The binder covered a surface of methylated-DNA--[protein]-cysteine S-methyltransferase, from the FCB group, made up of an N-terminal strand, a loop and a helical face with both nonpolar and charged side chains. The starting design, an 89-residue minibinder, laid three strands across this surface and paired the third with the target's strand. All structures and binding outcomes were predicted from modeled complexes, not measured.

Target sequence: MNEITVRTPFGDLHTDWSDQMLTGIRFGAYTEGTLAGPDGIPDYACHWLGRLIAYFDGDRYALVGWDTVPSGTPFQMQVWEATLAVRYGKTASYGSIAKAVGVGAEGSRAVGVAVNQNPLPLLVPCHRVIGTNGDLTGFGGGLSWKRALLDLEAPQVALSF

Starting binder sequence: MEVEVQLFKLRRPSGKIYYLLLVKDLETGKLTLYTLGKADEEREKEKEKELVKAMEEDMGISKEDVERLKKGEVVKMPFSESMAKFLKV

The two are predicted to dock like this:
Amino acid sequence: MNEITVRTPFGDLHTDWSDQMLTGIRFGAYTEGTLAGPDGIPDYACHWLGRLIAYFDGDRYALVGWDTVPSGTPFQMQVWEATLAVRYGKTASYGSIAKAVGVGAEGSRAVGVAVNQNPLPLLVPCHRVIGTNGDLTGFGGGLSWKRALLDLEAPQVALSF
Amino acid sequence: MEVEVQLFKLRRPSGKIYYLLLVKDLETGKLTLYTLGKADEEREKEKEKELVKAMEEDMGISKEDVERLKKGEVVKMPFSESMAKFLKV
């Protein structure tokens, strides 16, 4: 497994690669990171790293085309599939995701757990899943990252907490 | 600390161009990718002149090493305070 750290305006994005596949994305403060990287930028990584860089530059189409959910429990994968459908600049409630996967609105807590276990944030856009009243209830990278990503995608709306 | 540095130019289908600086910490092997600059296609030449000047004057990279970086070579150099400040680390 190889780590390539990408410096963004919001902090460091740690990308994990195994068998030439992007297998993980983690958010951090600057100067975090625990693994040695490969020599140079491997060819297999270049196109997705370029898309990630463009995304942080405000390109709403940079990550379009990702259609693969990570491996997980059947419930996790159903939640991630529904999350993948939430478009750039849009949000969905935990309850609406619960309804989409067939567990009713009362399953919102279980959806929240599955959303936070997503190993490929940004590509499976879990930052777009929020509380019904707009509350940012949780995020694997922390609420400051979630707020920054939502602000990046919706420049006419500033959320204050 | 000593680093290996490489400059990349990445062109997106939109025509947007990103100038990326790859920095490998030779003590730890940690690999960090910075965005050094960006331009639209029509400003490519102007931006490259600006980046050459910034690498020489603001980052303290020798003219010889800048020319090697422009050719895509991996260049060993100290990671100076000037480089760190310019890259905001």

Each design introduced replacements into the parent sequence, meaning the best binder up to that point.

## Design 1

Under F8->Y, Y18->H and K38->R, predicted affinity for the target fell sharply. In the parent sequence, F8 had rested on target I41, Y18 had covered target I53, A54 and D57 while hydrogen-bonding to D57, and K38 had formed a salt bridge with the same aspartate. The smaller histidine may have been unable to match tyrosine's reach, but no reliable pose emerged to confirm this. The starting design remained the parent sequence.

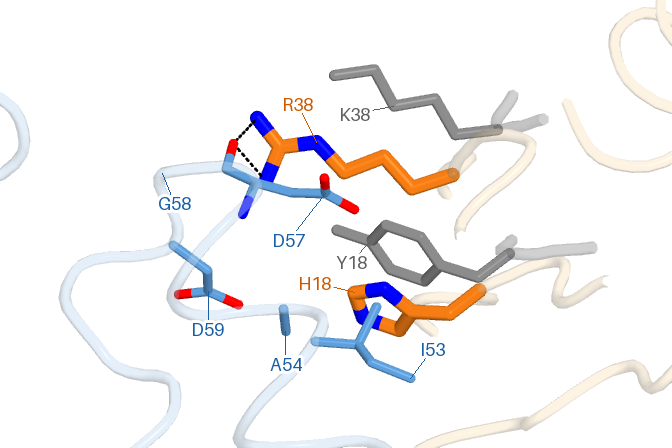
Y18->H and K38->R near target I53, A54 and D57, with old side chains gray, new ones orange and target residues blue. Each close-up shows one of several predicted models, with close polar atoms joined by dashes; the text counts only contacts that most of the models share.

## Design 2

The modeled interaction between the target and the F8->Y, Y18->W, K30->L variant suffered severely. Binder K30 had hydrogen-bonded to the backbone of target T31 and E32, which a leucine side chain cannot do, and the other replacements enlarged the aromatic side chains that had faced target I41 and I53. The variant could not be placed with confidence and was dropped.

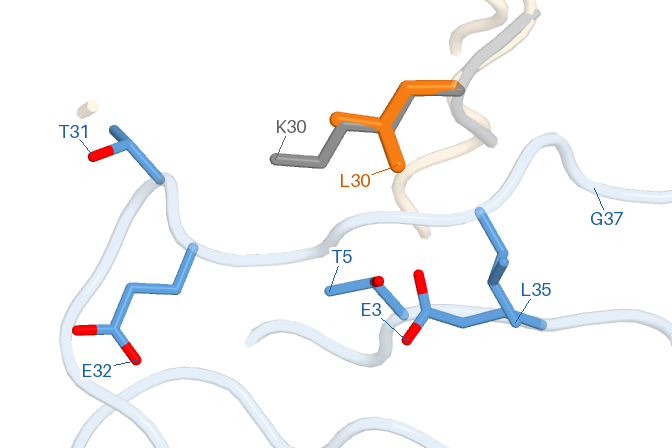
K30->L, overlaid on the parent pose, near target T31 and E32.

## Design 3

Our model suggested that F8->L, L31->M and L33->F greatly hindered recognition of the target. Binder L31 and L33 had supplied backbone hydrogen bonds to the target strand at T5 and R7, with side chains against P38, V6 and I41. All three replacements stayed hydrophobic, so shape may have mattered, although the pose was too uncertain to tell. None was kept.

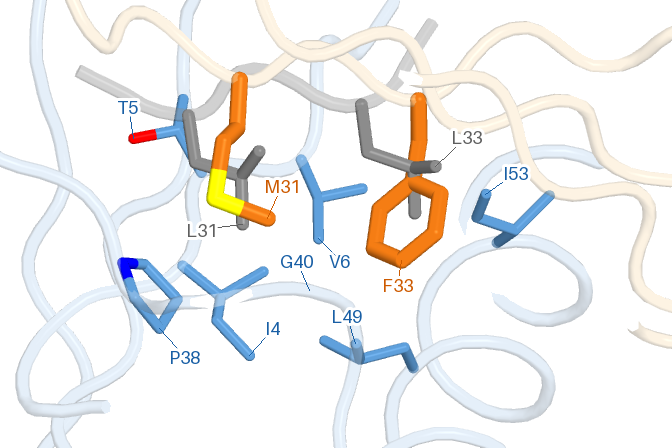
L33->F and L31->M near target T5, V6 and P38.

## Design 4

Following G29->H, L31->M and V89->D, computed binding was much reduced. Binder G29 had shared a backbone hydrogen bond with target G37, L31 had lain against target P38, and V89 against target R7. Glycine permits backbone angles that histidine disfavors, one possible cause, but no dependable complex was obtained. The parent sequence stood.

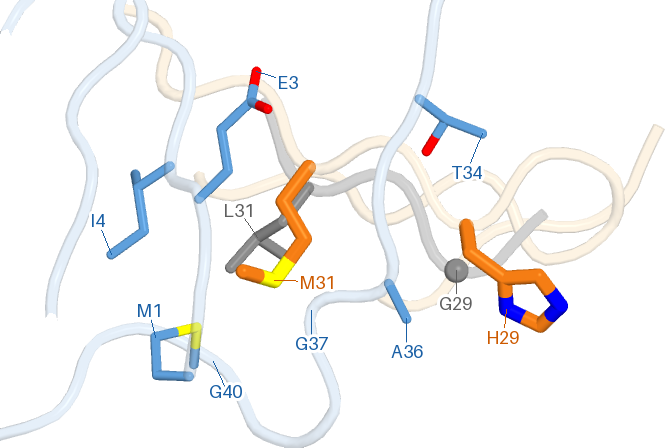
L31->M and G29->H near target I4, A36 and G37.

## Design 5

It seemed from the prediction that the L10->T, L33->D, K38->Y variant bound far less strongly than the parent sequence. Binder L10 had contacted target G50. Aspartate put a charge where binder L33 had met the nonpolar target V6 and I41, and tyrosine removed the charge that had paired with target D57. Either could have been costly, but the discarded variant had no trustworthy pose.

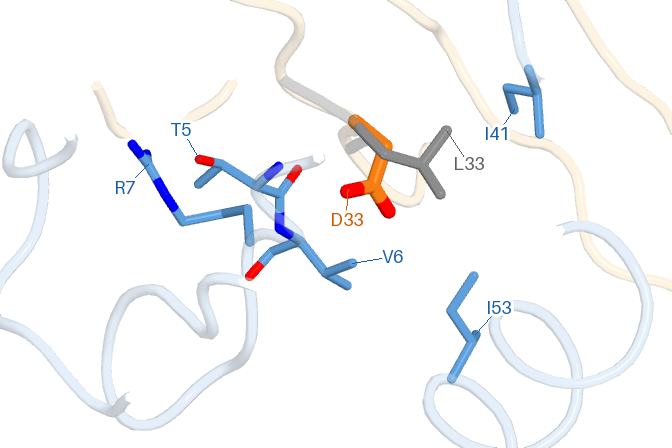
L33->D, overlaid on the parent pose, near target V6 and I41.

## Design 6

Under F8->W, L10->Q and K38->R, expected affinity dropped steeply. The replacements added bulk where the binder had touched target I41, added polarity opposite target G50, and reshaped the cation that had paired with target D57. With the binding geometry unresolved, their effects could not be separated, and none was carried forward.

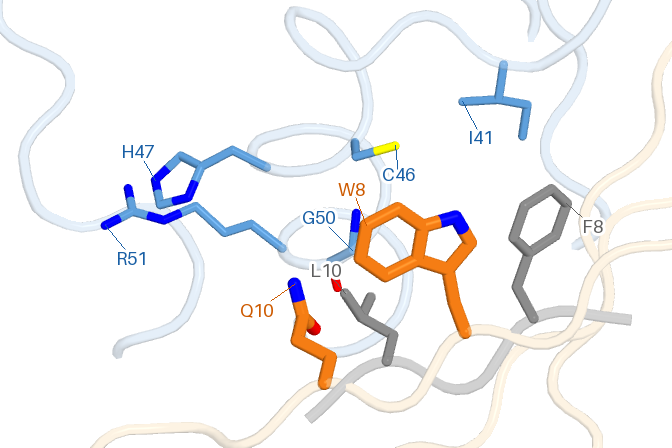
F8->W and L10->Q near target I41, C46 and G50.

## Design 7

The predicted interaction between the target and the F8->M, Y18->H, K30->Q variant suffered heavily. It gave up the ring against target I41, the tyrosine bonded to target D57 and the lysine reaching the backbone of target T31 and E32. No convincing pose was found. Y18->H again accompanied a loss but had not been tested alone, and the parent sequence was retained.

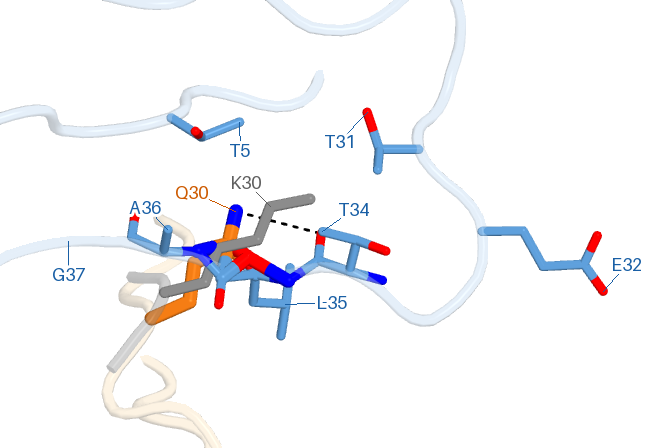
K30->Q near target T31, E32 and T34.

## Design 8

Our model suggested that R12->F, G29->Q and K88->W strongly hindered recognition. Binder R12 had sat near the like-charged target R51, G29 had bonded to target G37, and K88 had lacked a stable contact. Any relief of repulsion was apparently outweighed, though the uncertain placement left the cause unknown. The design was set aside.

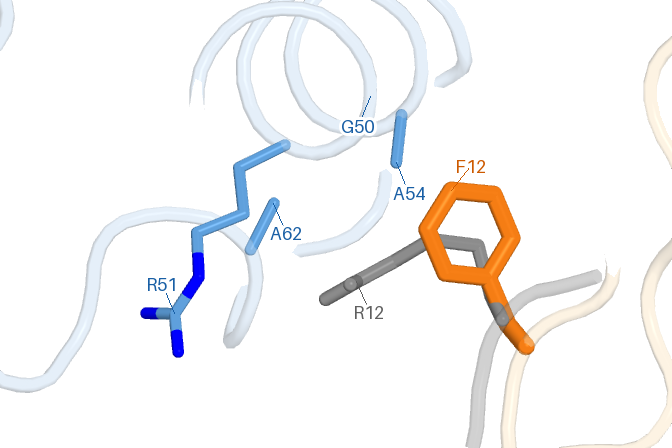
R12->F, overlaid on the parent pose, near target R51 and A54.

## Design 9

Following F8->R, L22->F and T35->N, predicted binding was greatly enhanced. On the binder's first strand, position 8 exchanged its contact with target I41 for a salt bridge to D43 and packing against C46. On the second, L22 had touched target G40 and I41, whereas F22 spanned I41, C46 and L49. On the third, N35 settled against target I53, which threonine had only grazed.

Elsewhere, binder L31 and T32 gained contacts with target I41 and T5, respectively. Binder K24 traded its salt bridge with target D39 for a hydrogen bond to the P38 backbone, and binder K16 lost its bridge to target D57. Plausibly, the new ring covered the hydrophobic patch while arginine engaged its acidic edge, although no replacement was isolated. This design became the parent sequence.

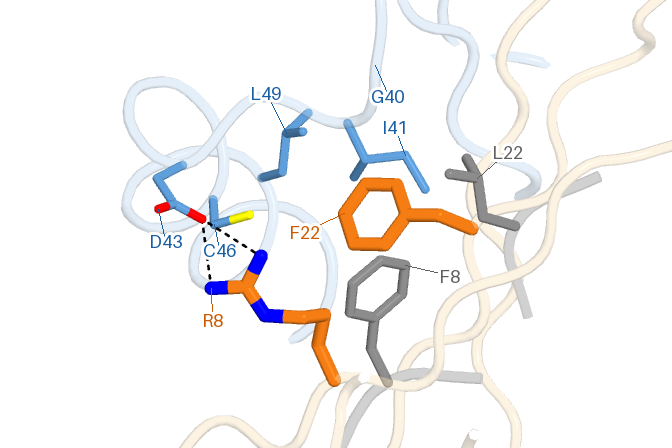
L22->F and F8->R near target I41, D43, C46 and L49.

## Design 10

The Q6->K, L10->V, K49->E variant seemed, as modeled, to bind more strongly than the parent sequence. Binder K6 kept glutamine's contact with target I41 and added a salt bridge to D43, a combination suited to lysine's nonpolar stem and charged tip. Binder V10 still met target G50, helical binder position 49 stayed off the interface, and binder K88 gained a backbone hydrogen bond to target R7. The new charge pair was a likely but unproven contributor. All three replacements were carried forward.

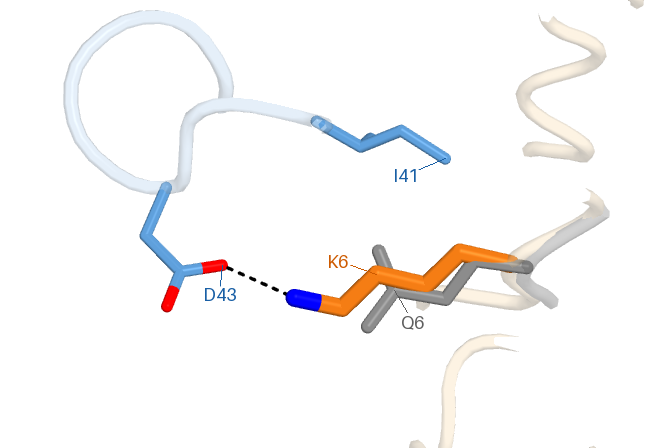
Q6->K near target I41 and D43.

## Design 11

Under V5->Y, K24->R and L31->A, computed affinity went down markedly. Binder A31 preserved the backbone bond to target T5 but lost leucine's packing against I4, P38 and I41, suggesting that strand pairing needed side-chain support. Binder R24 lay against target G40 instead of bonding to P38, Y5 lost a marginal contact with target I41, and the bond from binder K88 to target R7 disappeared. Design 10 remained the parent sequence.

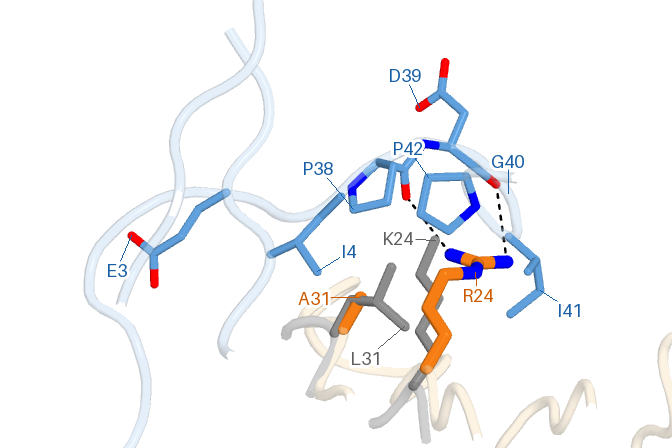
L31->A and K24->R near target I4, P38, G40 and I41.

## Design 12

The predicted interaction between the target and the V5->I, R12->M, R43->E variant was essentially unaffected. Binder R12 had touched target A54 and bridged to D59 despite the nearby R51, whereas M12 packed against target G50 and R51. Binder I5 only brushed target P38, and binder position 43 made no lasting contact.

The pose also shifted. Binder E4 and K6 reached target P38 and binder R8 bonded to the target I41 backbone, while K6 left I41 and D43 and binder K24 lost its bond to P38. Gains and losses may have canceled, and the parent sequence was kept.

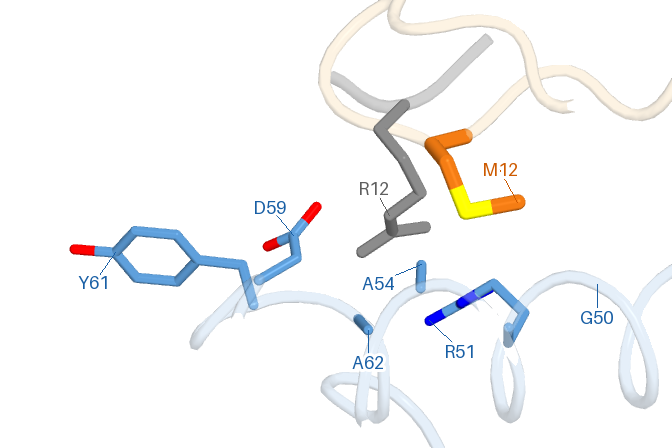
R12->M near target G50, R51, A54 and D59.

## Design 13

Our model suggested that R8->P, G29->L and V74->I hindered recognition. Binder P8 still touched target C46 but lost the salt bridge to D43, and proline generally fits strands poorly. Binder L29 formed a backbone hydrogen bond with target G37, so that bond did not require glycine, and binder I74 made fuller contact with target I41. These gains apparently failed to compensate, and the design was not kept.

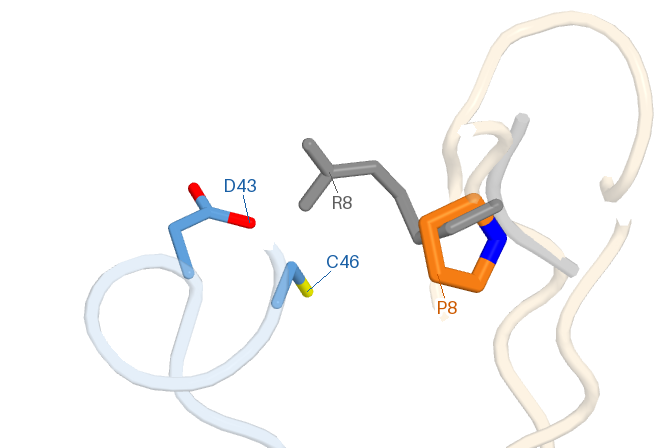
R8->P near target D43 and C46.

## Design 14

Following K6->H, V10->I and L31->M, modeled binding was sharply reduced. Binder H6 touched target I41 and bonded to its backbone but no longer bridged to D43. Binder M31 kept its contacts with target T5 and P38 but exchanged I4 and I41 for G40, while I10 stayed on target G50.

Binder K24 and K30 gained contacts with target D39 and G33, whereas binder T32 and K88 lost theirs with the target strand. The missing charge pair and poorer hydrophobic fit could both have contributed. The parent sequence was unchanged.

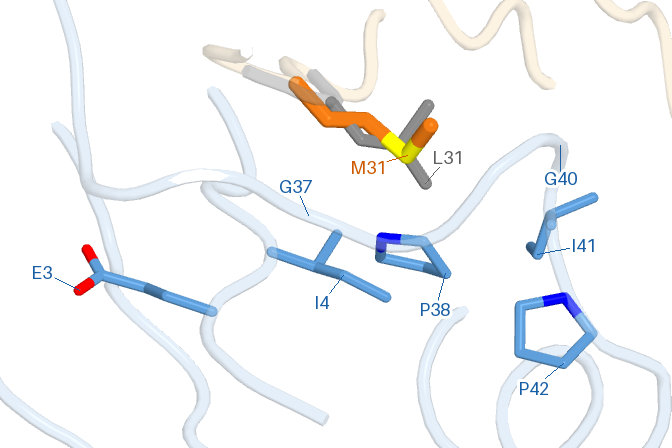
L31->M near target I4, P38, G40 and I41.

## Design 15

The K30->R, L31->K, L33->W variant appeared in the prediction to bind far more weakly than the parent sequence. Binder K30 had touched target T34, L31 had nestled among target I4, P38 and I41, and L33 among target V6, L49 and I53. A charge and a large ring may have fitted these nonpolar sites badly, though no credible pose showed it. The replacements were rejected.

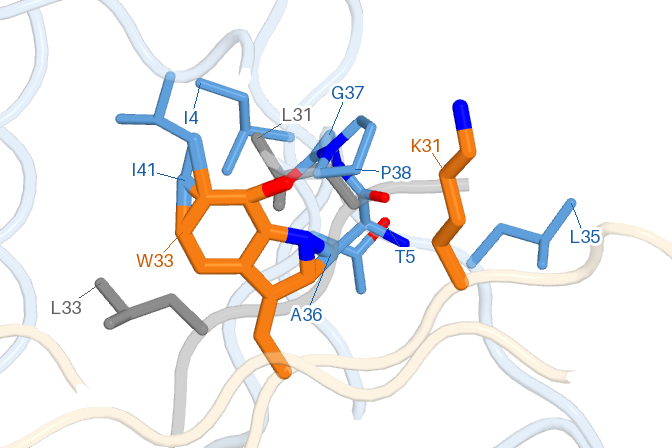
L33->W and L31->K near target I4, T5, P38 and I41.

## Design 16

Under Y18->K, K30->R and N35->L, predicted affinity fell steeply. Binder Y18 and N35 had both contacted target I53, and K30 had rested on target T34. Lysine could in principle pair with target D57 but lacks the ring that had covered I53 and A54. This explanation remained tentative because the complex was poorly defined, and the design was not adopted.

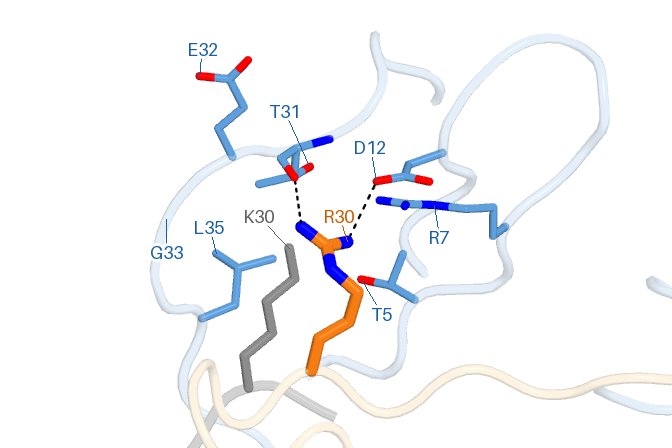
K30->R near target T31, E32 and G33.

## Final design and target preferences

Design 10 was the best overall, with predicted binding far better than at the start and a confidently modeled interface. It carried Q6->K, F8->R, L10->V, L22->F, T35->N and K49->E.

Final binder sequence: MEVEVKLRKVRRPSGKIYYLLFVKDLETGKLTLYNLGKADEEREKEKEEELVKAMEEDMGISKEDVERLKKGEVVKMPFSESMAKFLKV

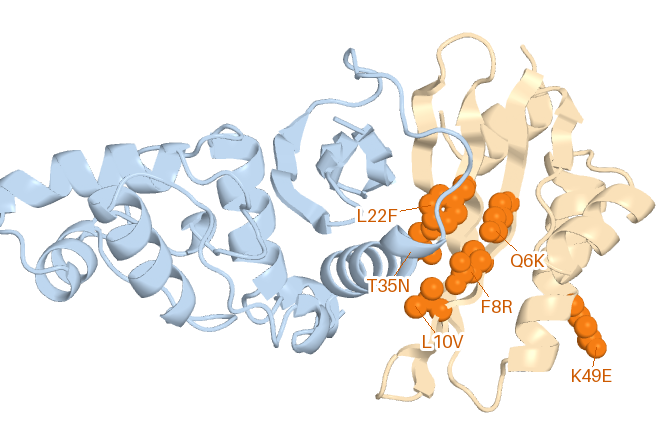
The final complex, with the target pale blue, the binder pale orange and side chains that differ from the start as orange spheres.

Because replacements always came in groups, preferences at single positions were inferred. The predictions favored a binder strand paired with target T5 and R7, with leucines at binder positions 31 and 33 filling the neighboring hydrophobic sites. They also favored phenylalanine at 22 over target I41, C46 and L49, and long cationic side chains at 6 and 8 beside target D43. Along the target helix, the favored binder placed a compact aliphatic residue at 10 against G50, its L20 and N35 against I53, and its Y18 and K38 at D57. Binder position 12 appeared more permissive, accepting methionine in one combination.

The predictions disfavored designs that removed the positive charges facing target D43, replaced binder Y18, or changed the size, shape or charge of binder L31 or L33, even to another hydrophobic residue.